The target is a holin from a tailed bacteriophage (Caudoviricetes), and the binder is a 63-residue minibinder. The site combines helices and loops, with hydrophobic side chains bordered by acidic ones.

Target sequence: MIKLEFLKAVLEWINTPWKLVGFVLATLILGGAYTVYEYRDSFIQSYISRGTVSMDTTKIPEAVSFLKERDEVNAVYVWSVDLEANRRWLVHSTSKAPEVTSYQLFTDSVQQVQIIVKLLDAQIACSNITDDNIVLNIYKQSGNYMCAVAVPPYMGKFLGIIVVTLNEEPTETVKRELMSRLKLSSATLTKTQ

Starting binder: DEEIEELLKIEYKDETVKILVRYLLRVGVPAKIIKEIYRKAGDNPVRFANLMVKYYRKAKEKQ

Computed backbone of the complex, before any changes:
């Protein structure tokens, strides 16, 4: 975007050694800034994609058994998540699995987006089960309330979701116990190298 | 640094968008990219989330 006339004017302005040094430094700084701007998408990928953590699906029976020790828990669902692909897959269900087991992670439903964002931020989310959310409707046959935990149970990676369903919103004491069990179950599924 | 302060000073109308901005900052996404997503999505959490994953896909395709 630099016109030849501007380049000639700059070169004619440079008539001392220190102006030349300043011009060279300014050019390097602008070139550097332009390079950073052109590769900004790669910086997103660099911050997001690295990890030595995976979800150990062989531990799902242990996690399910632990969660179902609570009488309030009706069903347990385990999802595999790929945030970059905006997809999730149902990998385990203690109740009848739906015919479709792969869904968008972020949908057009505000409720669904809010649940996933809560899982990203706080690793735990609870919500009433509603008919107007395609993913929440999967749980309707097993309850009216759900609580979920992200796998791993800490910030940085988002590899999976463990969901428990209940008949109704539990008391605060029971809810705290379920959240503790959910976090331990998520840790059980978390495999580090 | 100045870009991060600008993002933190914005009065977000939607709590979910506010959470997403803070999440992206905490995982280390450059503030310029977060501002671009917010410029396009505004305070719409559905658009913000879906634009966020589009940027992830574009970055992946360039590699």
């Amino acid at each position: 975007m630099i016109k030849l006339e501007f380049l000639k004017a700059v070169l004619e302005w440079i008539n001392t050694p220190w102006k030349l040094v300043g011009f060279v430094l300014a050019t390097l700084i602008l070139g550097g800034a332009y390079t950073v701007y052109e590769y900004r998408d790669s910086f997103i990928q660099s911050y997001i994609s690295r990890g030595t953590v995976s979800m150990d699906t062989t531990k799902i029976p242990e996690a399910v058994s632990f969660l179902k020790e609570r009488d309030e828990v009706n069903a347990v669902y385990v999802w595999s998540v790929d945030l970059e692909a905006n997809r999730r897959w149902l990998v385990h269900s203690t109740s009848k699995a739906p015919e479709v087991t792969s869904y968008q992670l972020f949908t057009d439903s505000v409720q669904q987006v809010q649940i996933i964002v809560k899982l990203l931020d706080a690793q735990i989310a609870c919500s009433n089960i509603t008919d107007d959310n395609i993913v929440l409707n999967i749980y309707k046959q097993s309850g009216n309330y759900m609580c979920a935990v992200a796998v791993p149970p800490y910030m940085g990676k988002f590899l999976g979701i463990i969901v428990v369903t209940l008949n109704e919103e539990p008391t605060e004491t029971v809810k705290r116990e379920l959240m503790s069990r959910l976090k331990l179950s998520s840790a059980t599924l978390t495999k580090t190298q | 640094d100045e870009e991060i302060e600008e993002l933190l000073k914005i009065e977000y109308k939607d709590e979910t968008v506010k959470i997403l901005v803070r999440y992206l900052l905490r995982v280390g996404v450059p503030a310029k990219i977060i501002k671009e997503i917010y410029r396009k999505a505004g305070d719409n959490p559905v658009r913000f989330a879906n634009l966020m994953v589009k940027y992830y896909r574009k970055a992946k395709e360039k590699q």

The binder's second helix lies against target Val117, Leu120, Asp121 and Met155, while its fourth runs from Val110 past Phe106 to Leu83 and Glu84. Every structure and binding outcome here is computed from models of the complex, not measured. Each step is compared with the template, the best design so far.

Q: Binder Val46, in the fourth helix, rests on target Asp108 and Val110. What does V46Q do?

A: Computed binding goes down. Gln46 keeps Asp108 but loses Val110, and binder Thr16 leaves target Gln114. A polar amide probably suits Val110 less than a hydrocarbon does.

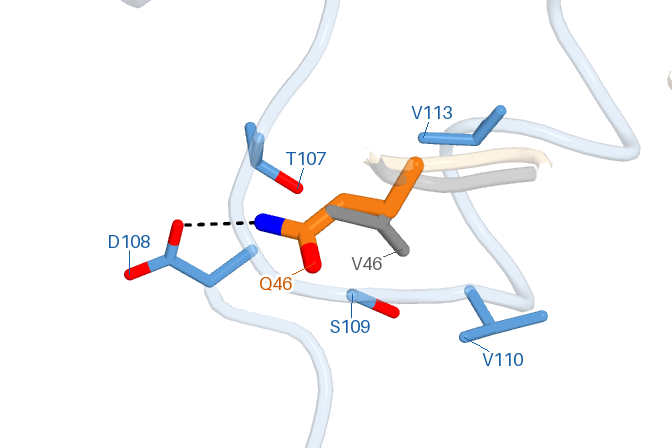
V46Q near target Asp108 and Val110, with the old side chain gray, the new one orange and target residues blue. Each close-up shows one of several predicted models, with close polar atoms joined by dashes; the text counts only contacts that most of the models share.

Q: In the second helix, binder Tyr23 lies against target Leu120 and Met155. How does Y23H fare?

A: Predicted binding is about the same, and the template stays. The binder shifts, and His23 only grazes Leu120. The reduced contact does not explain why it is tolerated.

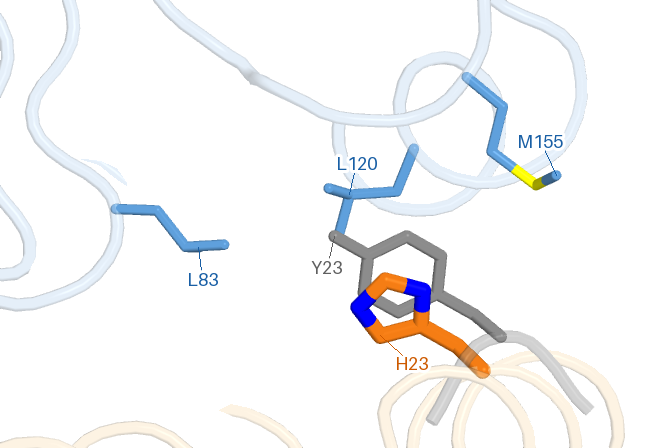
Y23H with target Leu83, Leu120 and Met155.

Q: Binder Ala49, in the fourth helix, sits against target Phe106. What follows from A49W?

A: The variant is predicted to bind far worse. No reliable placement emerges, so its contacts cannot be read. Tryptophan is probably too bulky for this spot.

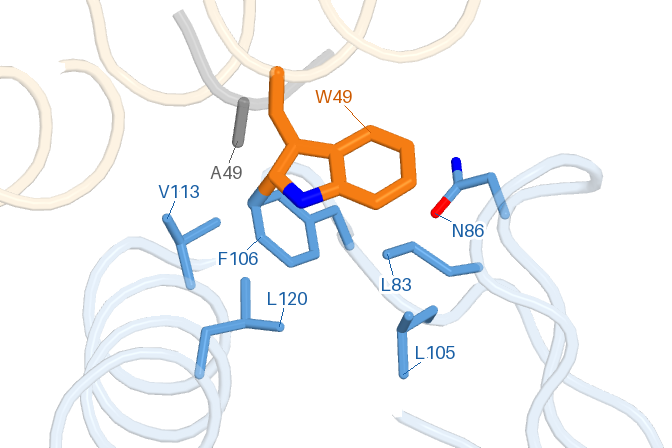
A49W with target Phe106, Val113 and Leu120.

Q: A turn along, binder Val53 contacts target Asn86 and Phe106. What about V53S?

A: Computed binding hardly moves. In a shifted pose, Ser53 touches only Asn86, and binder Thr16 and Tyr56 lose target Gln114 and Leu83, respectively. A new hydrogen bond from binder Asn50 to Asn86 may compensate.

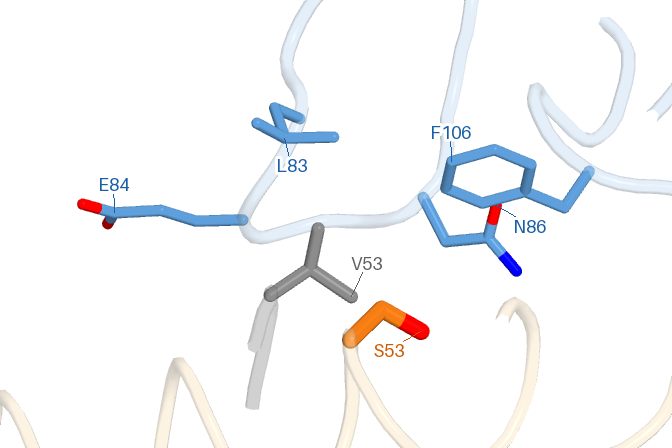
V53S with target Asn86 and Phe106.

Q: Binder Asn50 only brushes target Asn86, Phe106 and Thr107. What happens with N50H?

A: It is predicted to bind better and becomes the template. The pose shifts and binder Tyr56 leaves target Leu83, but His50 settles against Phe106 and Thr107 and hydrogen-bonds to their backbone. A ring with polar nitrogens seems to suit this loop, offering both surface and bonding partners.

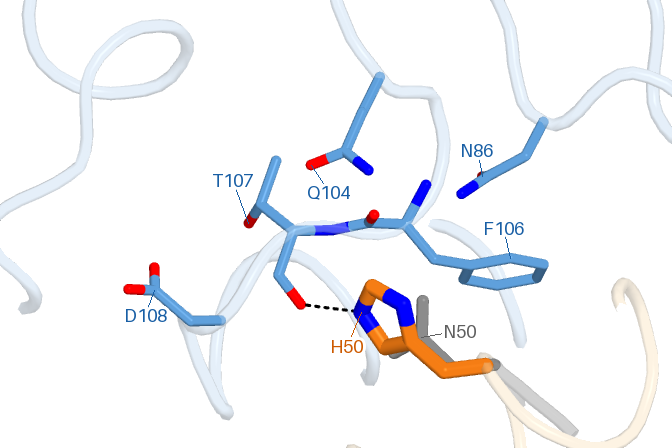
N50H with target Asn86, Phe106 and Thr107.

Q: Binder Thr16 touches target Gln114 and Val117; binder Arg26 forms a salt bridge with Asp121 and leans on Met155. What does T16E/R26V bring?

A: There is little predicted change, and neither substitution is kept. Glu16 retains its partners, while Val26 holds only Met155. Binder Lys60 loses its salt bridge to Glu84, and His50 its bond to Phe106. Gains may offset this: binder Tyr23 bonds to the target's Gly156 backbone, and Tyr56 regains Leu83.

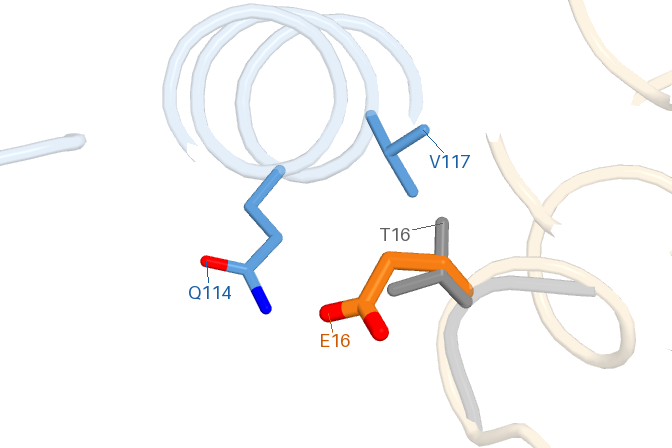
T16E with target Gln114 and Val117, the old binder laid onto the new pose.

Q: In the second helix, binder Ile19 contacts target Val117 and Asp121, and Leu20 also meets Val117. What comes of I19L/L20A?

A: Computed binding goes up, and both enter the template. Leu19 keeps only Asp121, Ala20 scarcely reaches Val117, and binder Lys60 no longer rests against Glu84. Binder Arg22, however, gains a salt bridge to Asp121. Less bulk may let that pair form, though neither substitution can be credited alone.

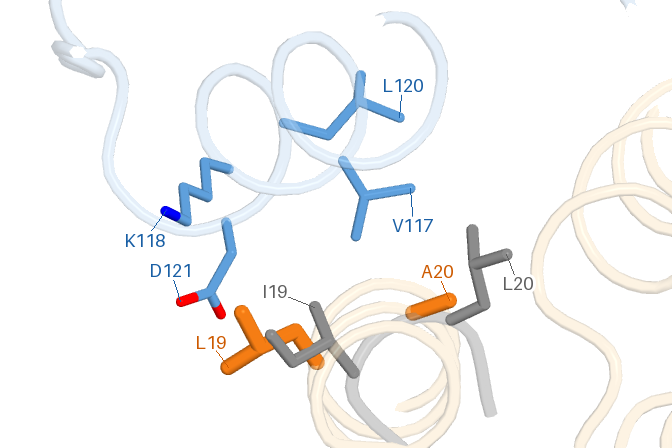
I19L/L20A with target Val117 and Asp121.

Q: Binder Val27 just skims target Met155. How does V27I compare?

A: Predicted binding stays level, so valine remains. Ile27 makes fuller contact with Met155, but extra hydrocarbon there apparently adds little.

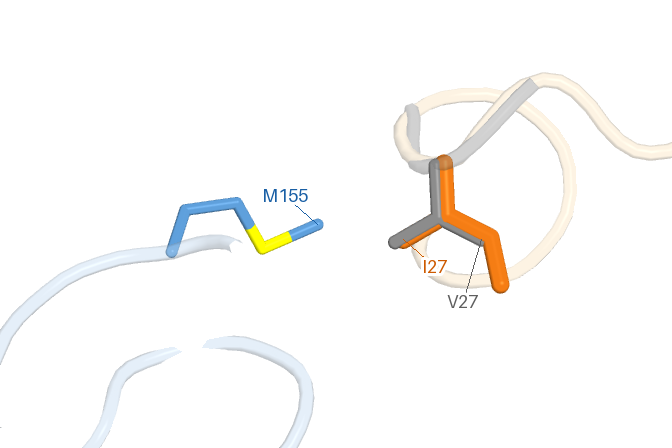
V27I beside target Met155.

Q: Binder Arg57, in the fourth helix, is in faint contact with target Glu84. What does R57L do?

A: The prediction is essentially unchanged, and arginine stays. Leu57 lies against Glu84, and the positive charge seems dispensable here.

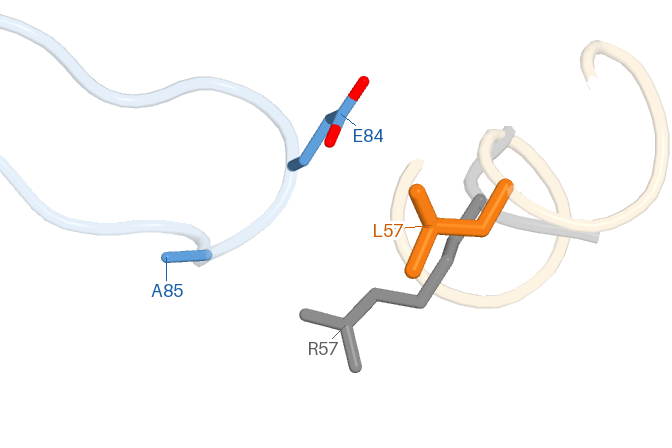
R57L with target Glu84 and Ala85.

Q: Binder Arg26 now bonds to both the side chain and backbone of target Asp121, and touches Met155. What about R26F?

A: Computed binding holds steady, as does the template. Phe26 keeps only Met155, while binder Tyr23 gains Leu83 and a bond to the Gly156 backbone, and Lys60 returns to Glu84. These gains may cover the loss.

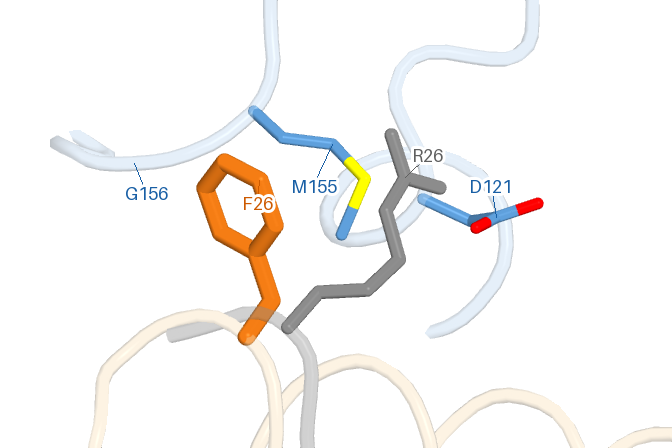
R26F with target Asp121, Met155 and Gly156.

Q: Binder Tyr23 still meets target Leu120 and Met155, and Arg26 meets Asp121 and Met155. What follows from Y23F/R26P?

A: The pair is predicted to bind worse. Phe23 trades Met155 for Leu83, Pro26 contacts target Ser42 and Ser46 instead, and binder His50 switches its backbone bond from Phe106 to Thr107. Proline may distort the helix, but the two effects cannot be separated.

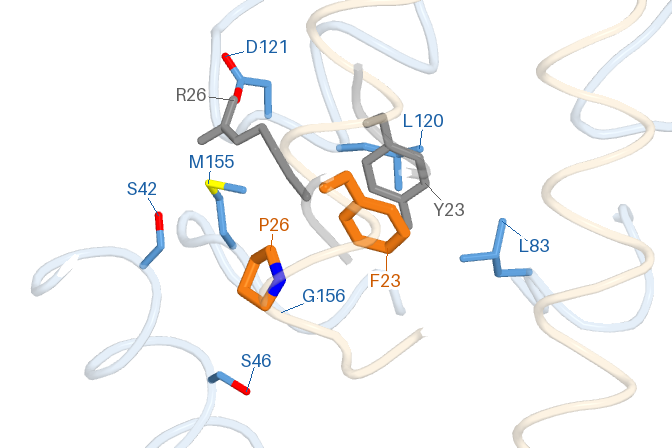
Y23F/R26P with target Ser42, Ser46, Leu83, Leu120, Asp121 and Met155.

Q: With binder Tyr23 against target Leu120 and Met155, how does Y23L fare?

A: Computed binding goes down sharply. Leu23 touches Leu120 and Asp121 but misses Met155. Despite some new contacts elsewhere, the binder loses the Arg22 salt bridge, His50's contact with Thr107 and Met52's with Phe106. Since histidine is tolerated, a flat ring may seat the binder in a way branched leucine cannot.

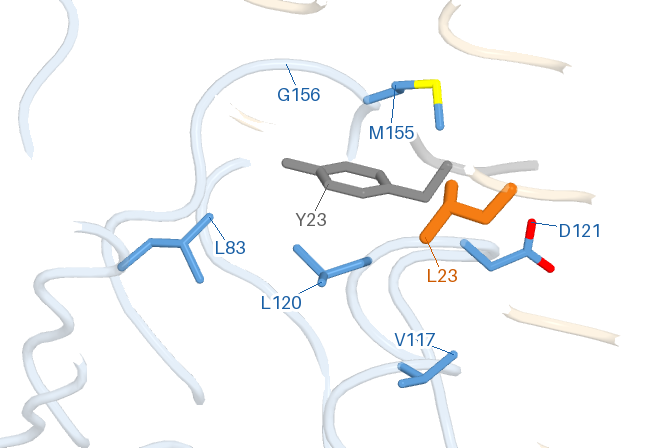
Y23L with target Leu120, Asp121 and Met155.

Q: Binder Tyr56, in the fourth helix, lies over target Leu83 and Glu84. What happens with Y56L?

A: This design is predicted to bind better and takes over as the template. Leu56 touches only Leu83, while binder Arg57 and Lys60 come against Glu84. The smaller hydrophobic side chain plausibly matches Leu83 and leaves the acid to its basic neighbours.

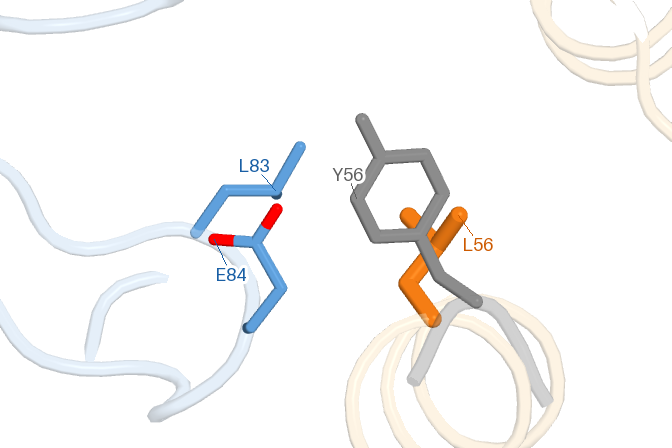
Y56L with target Leu83 and Glu84.

Q: Back to binder Ala49, against target Phe106: what does A49V do?

A: Predicted binding is much the same, so alanine stays. Val49 keeps Phe106 and adds Val113. There seems to be room for modest growth, though not for tryptophan.

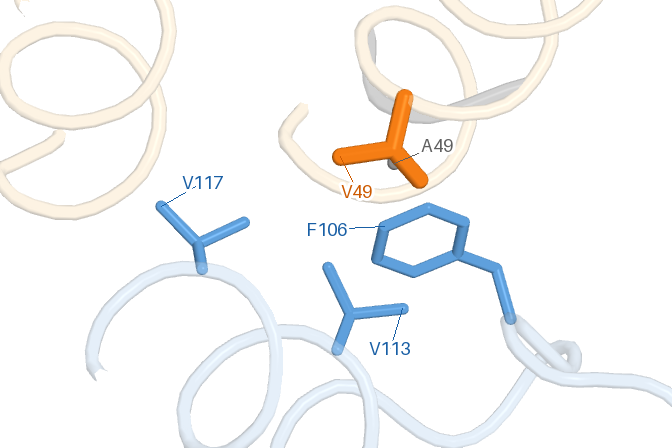
A49V with target Phe106, Val113 and Val117.

Q: What comes of Y23R, at the binder tyrosine touching target Leu120 and Met155?

A: Down goes computed binding. Arg23 keeps both contacts and hydrogen-bonds to the backbone of Leu120 and Gly156, but binder Leu19 leaves Asp121 and Arg26 loses its backbone bond there. A flexible chain may support these neighbours less well than a ring.

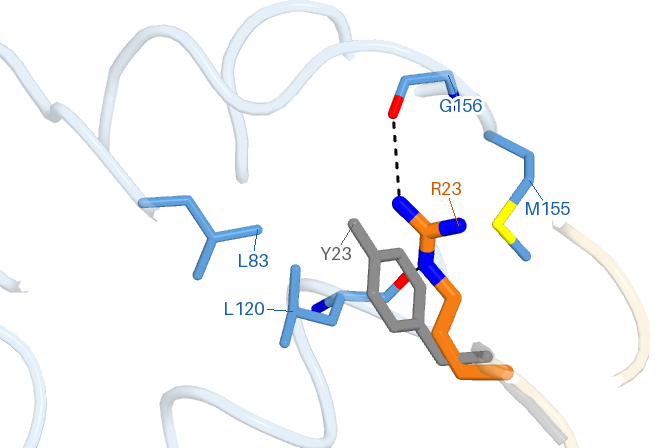
Y23R with target Leu120, Met155 and Gly156.

Q: Binder Arg26 holds target Asp121 and touches Met155. How does R26K compare?

A: No appreciable change is predicted, and arginine is retained. Lys26, also long and positive, reproduces the salt bridge, backbone bond and Met155 contact.

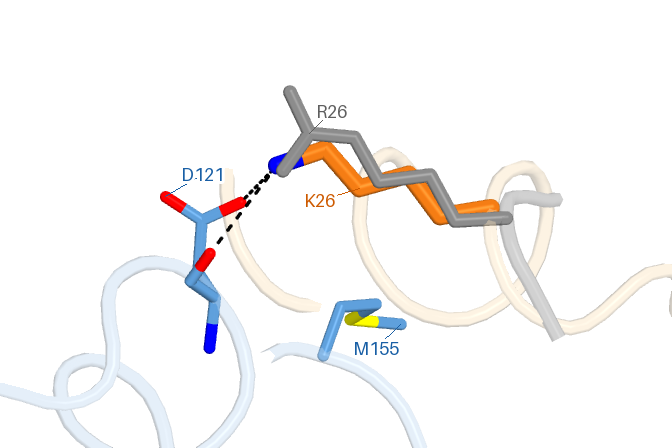
R26K with target Asp121 and Met155.

Q: Binder Tyr23 meets target Leu120 and Met155, while Val46 meets Asp108 and Val110. What does Y23L/V46L bring?

A: It is predicted to bind much worse. Both leucines keep the old partners, Leu23 adding Asp121 and Leu46 adding Val113, yet binder His50 and Met52 again slip from Thr107 and Phe106. Y23L alone gives a large drop in the earlier template, making it the likelier cause.

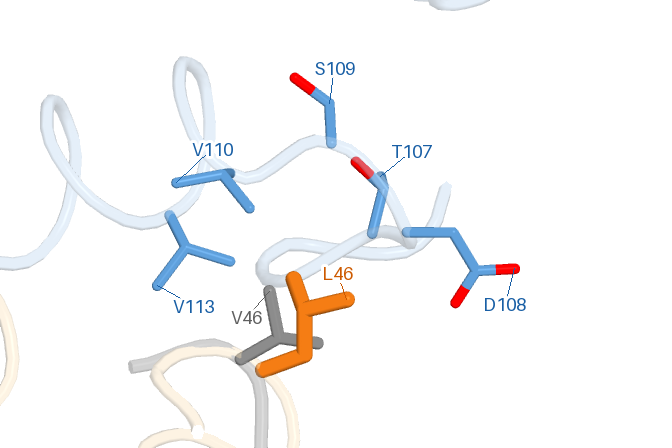
V46L with target Asp108, Val110 and Val113.

Q: Binder Pro45 lightly touches target Val110 and Val113, and Arg57 rests on Glu84. What about P45E/R57D?

A: Computed binding falls steeply, and the model cannot place the binder with any certainty. Asp57 might repel Glu84, and Glu45 might sit poorly beside the valines, but neither is tested alone.

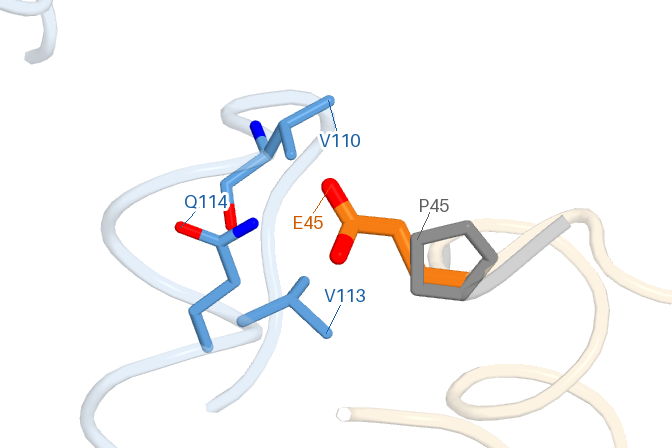
P45E with target Val110, Val113 and Gln114, the variant laid onto the earlier design's pose.

The best design carries I19L/L20A/N50H/Y56L. It is predicted to bind far better than the start, with a confidently modelled interface.

Final binder: DEEIEELLKIEYKDETVKLAVRYLLRVGVPAKIIKEIYRKAGDNPVRFAHLMVKYLRKAKEKQ

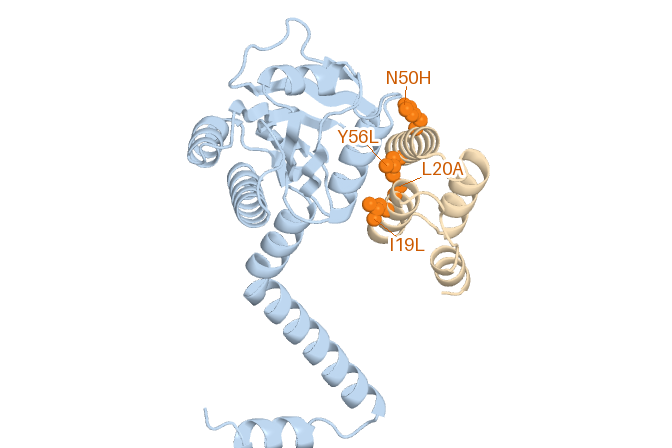
The final complex, with the target pale blue, the binder pale orange and side chains that differ from the start as orange spheres.

So what does this target want? On the binder's fourth helix, the predictions favor histidine at 50 to engage the target's Phe106–Thr107 loop, leucine at 56 against Leu83, valine at 46 against Val110, and a small residue at 49, which joins Met52 and Val53 around Phe106.

On the second helix they favor a ring at 23, tyrosine or histidine, facing target Leu120, and leucine at 19 together with alanine at 20, accompanied by Arg22's salt bridge to Asp121. Position 26 accepts arginine, lysine or phenylalanine, and added hydrophobic contact at 27 or 57 brings no clear predicted gain.

The predictions argue against tryptophan at 49, leucine or arginine at 23, and glutamine at 46. They also disfavor Phe23 combined with Pro26, and acids at 45 and 57 together.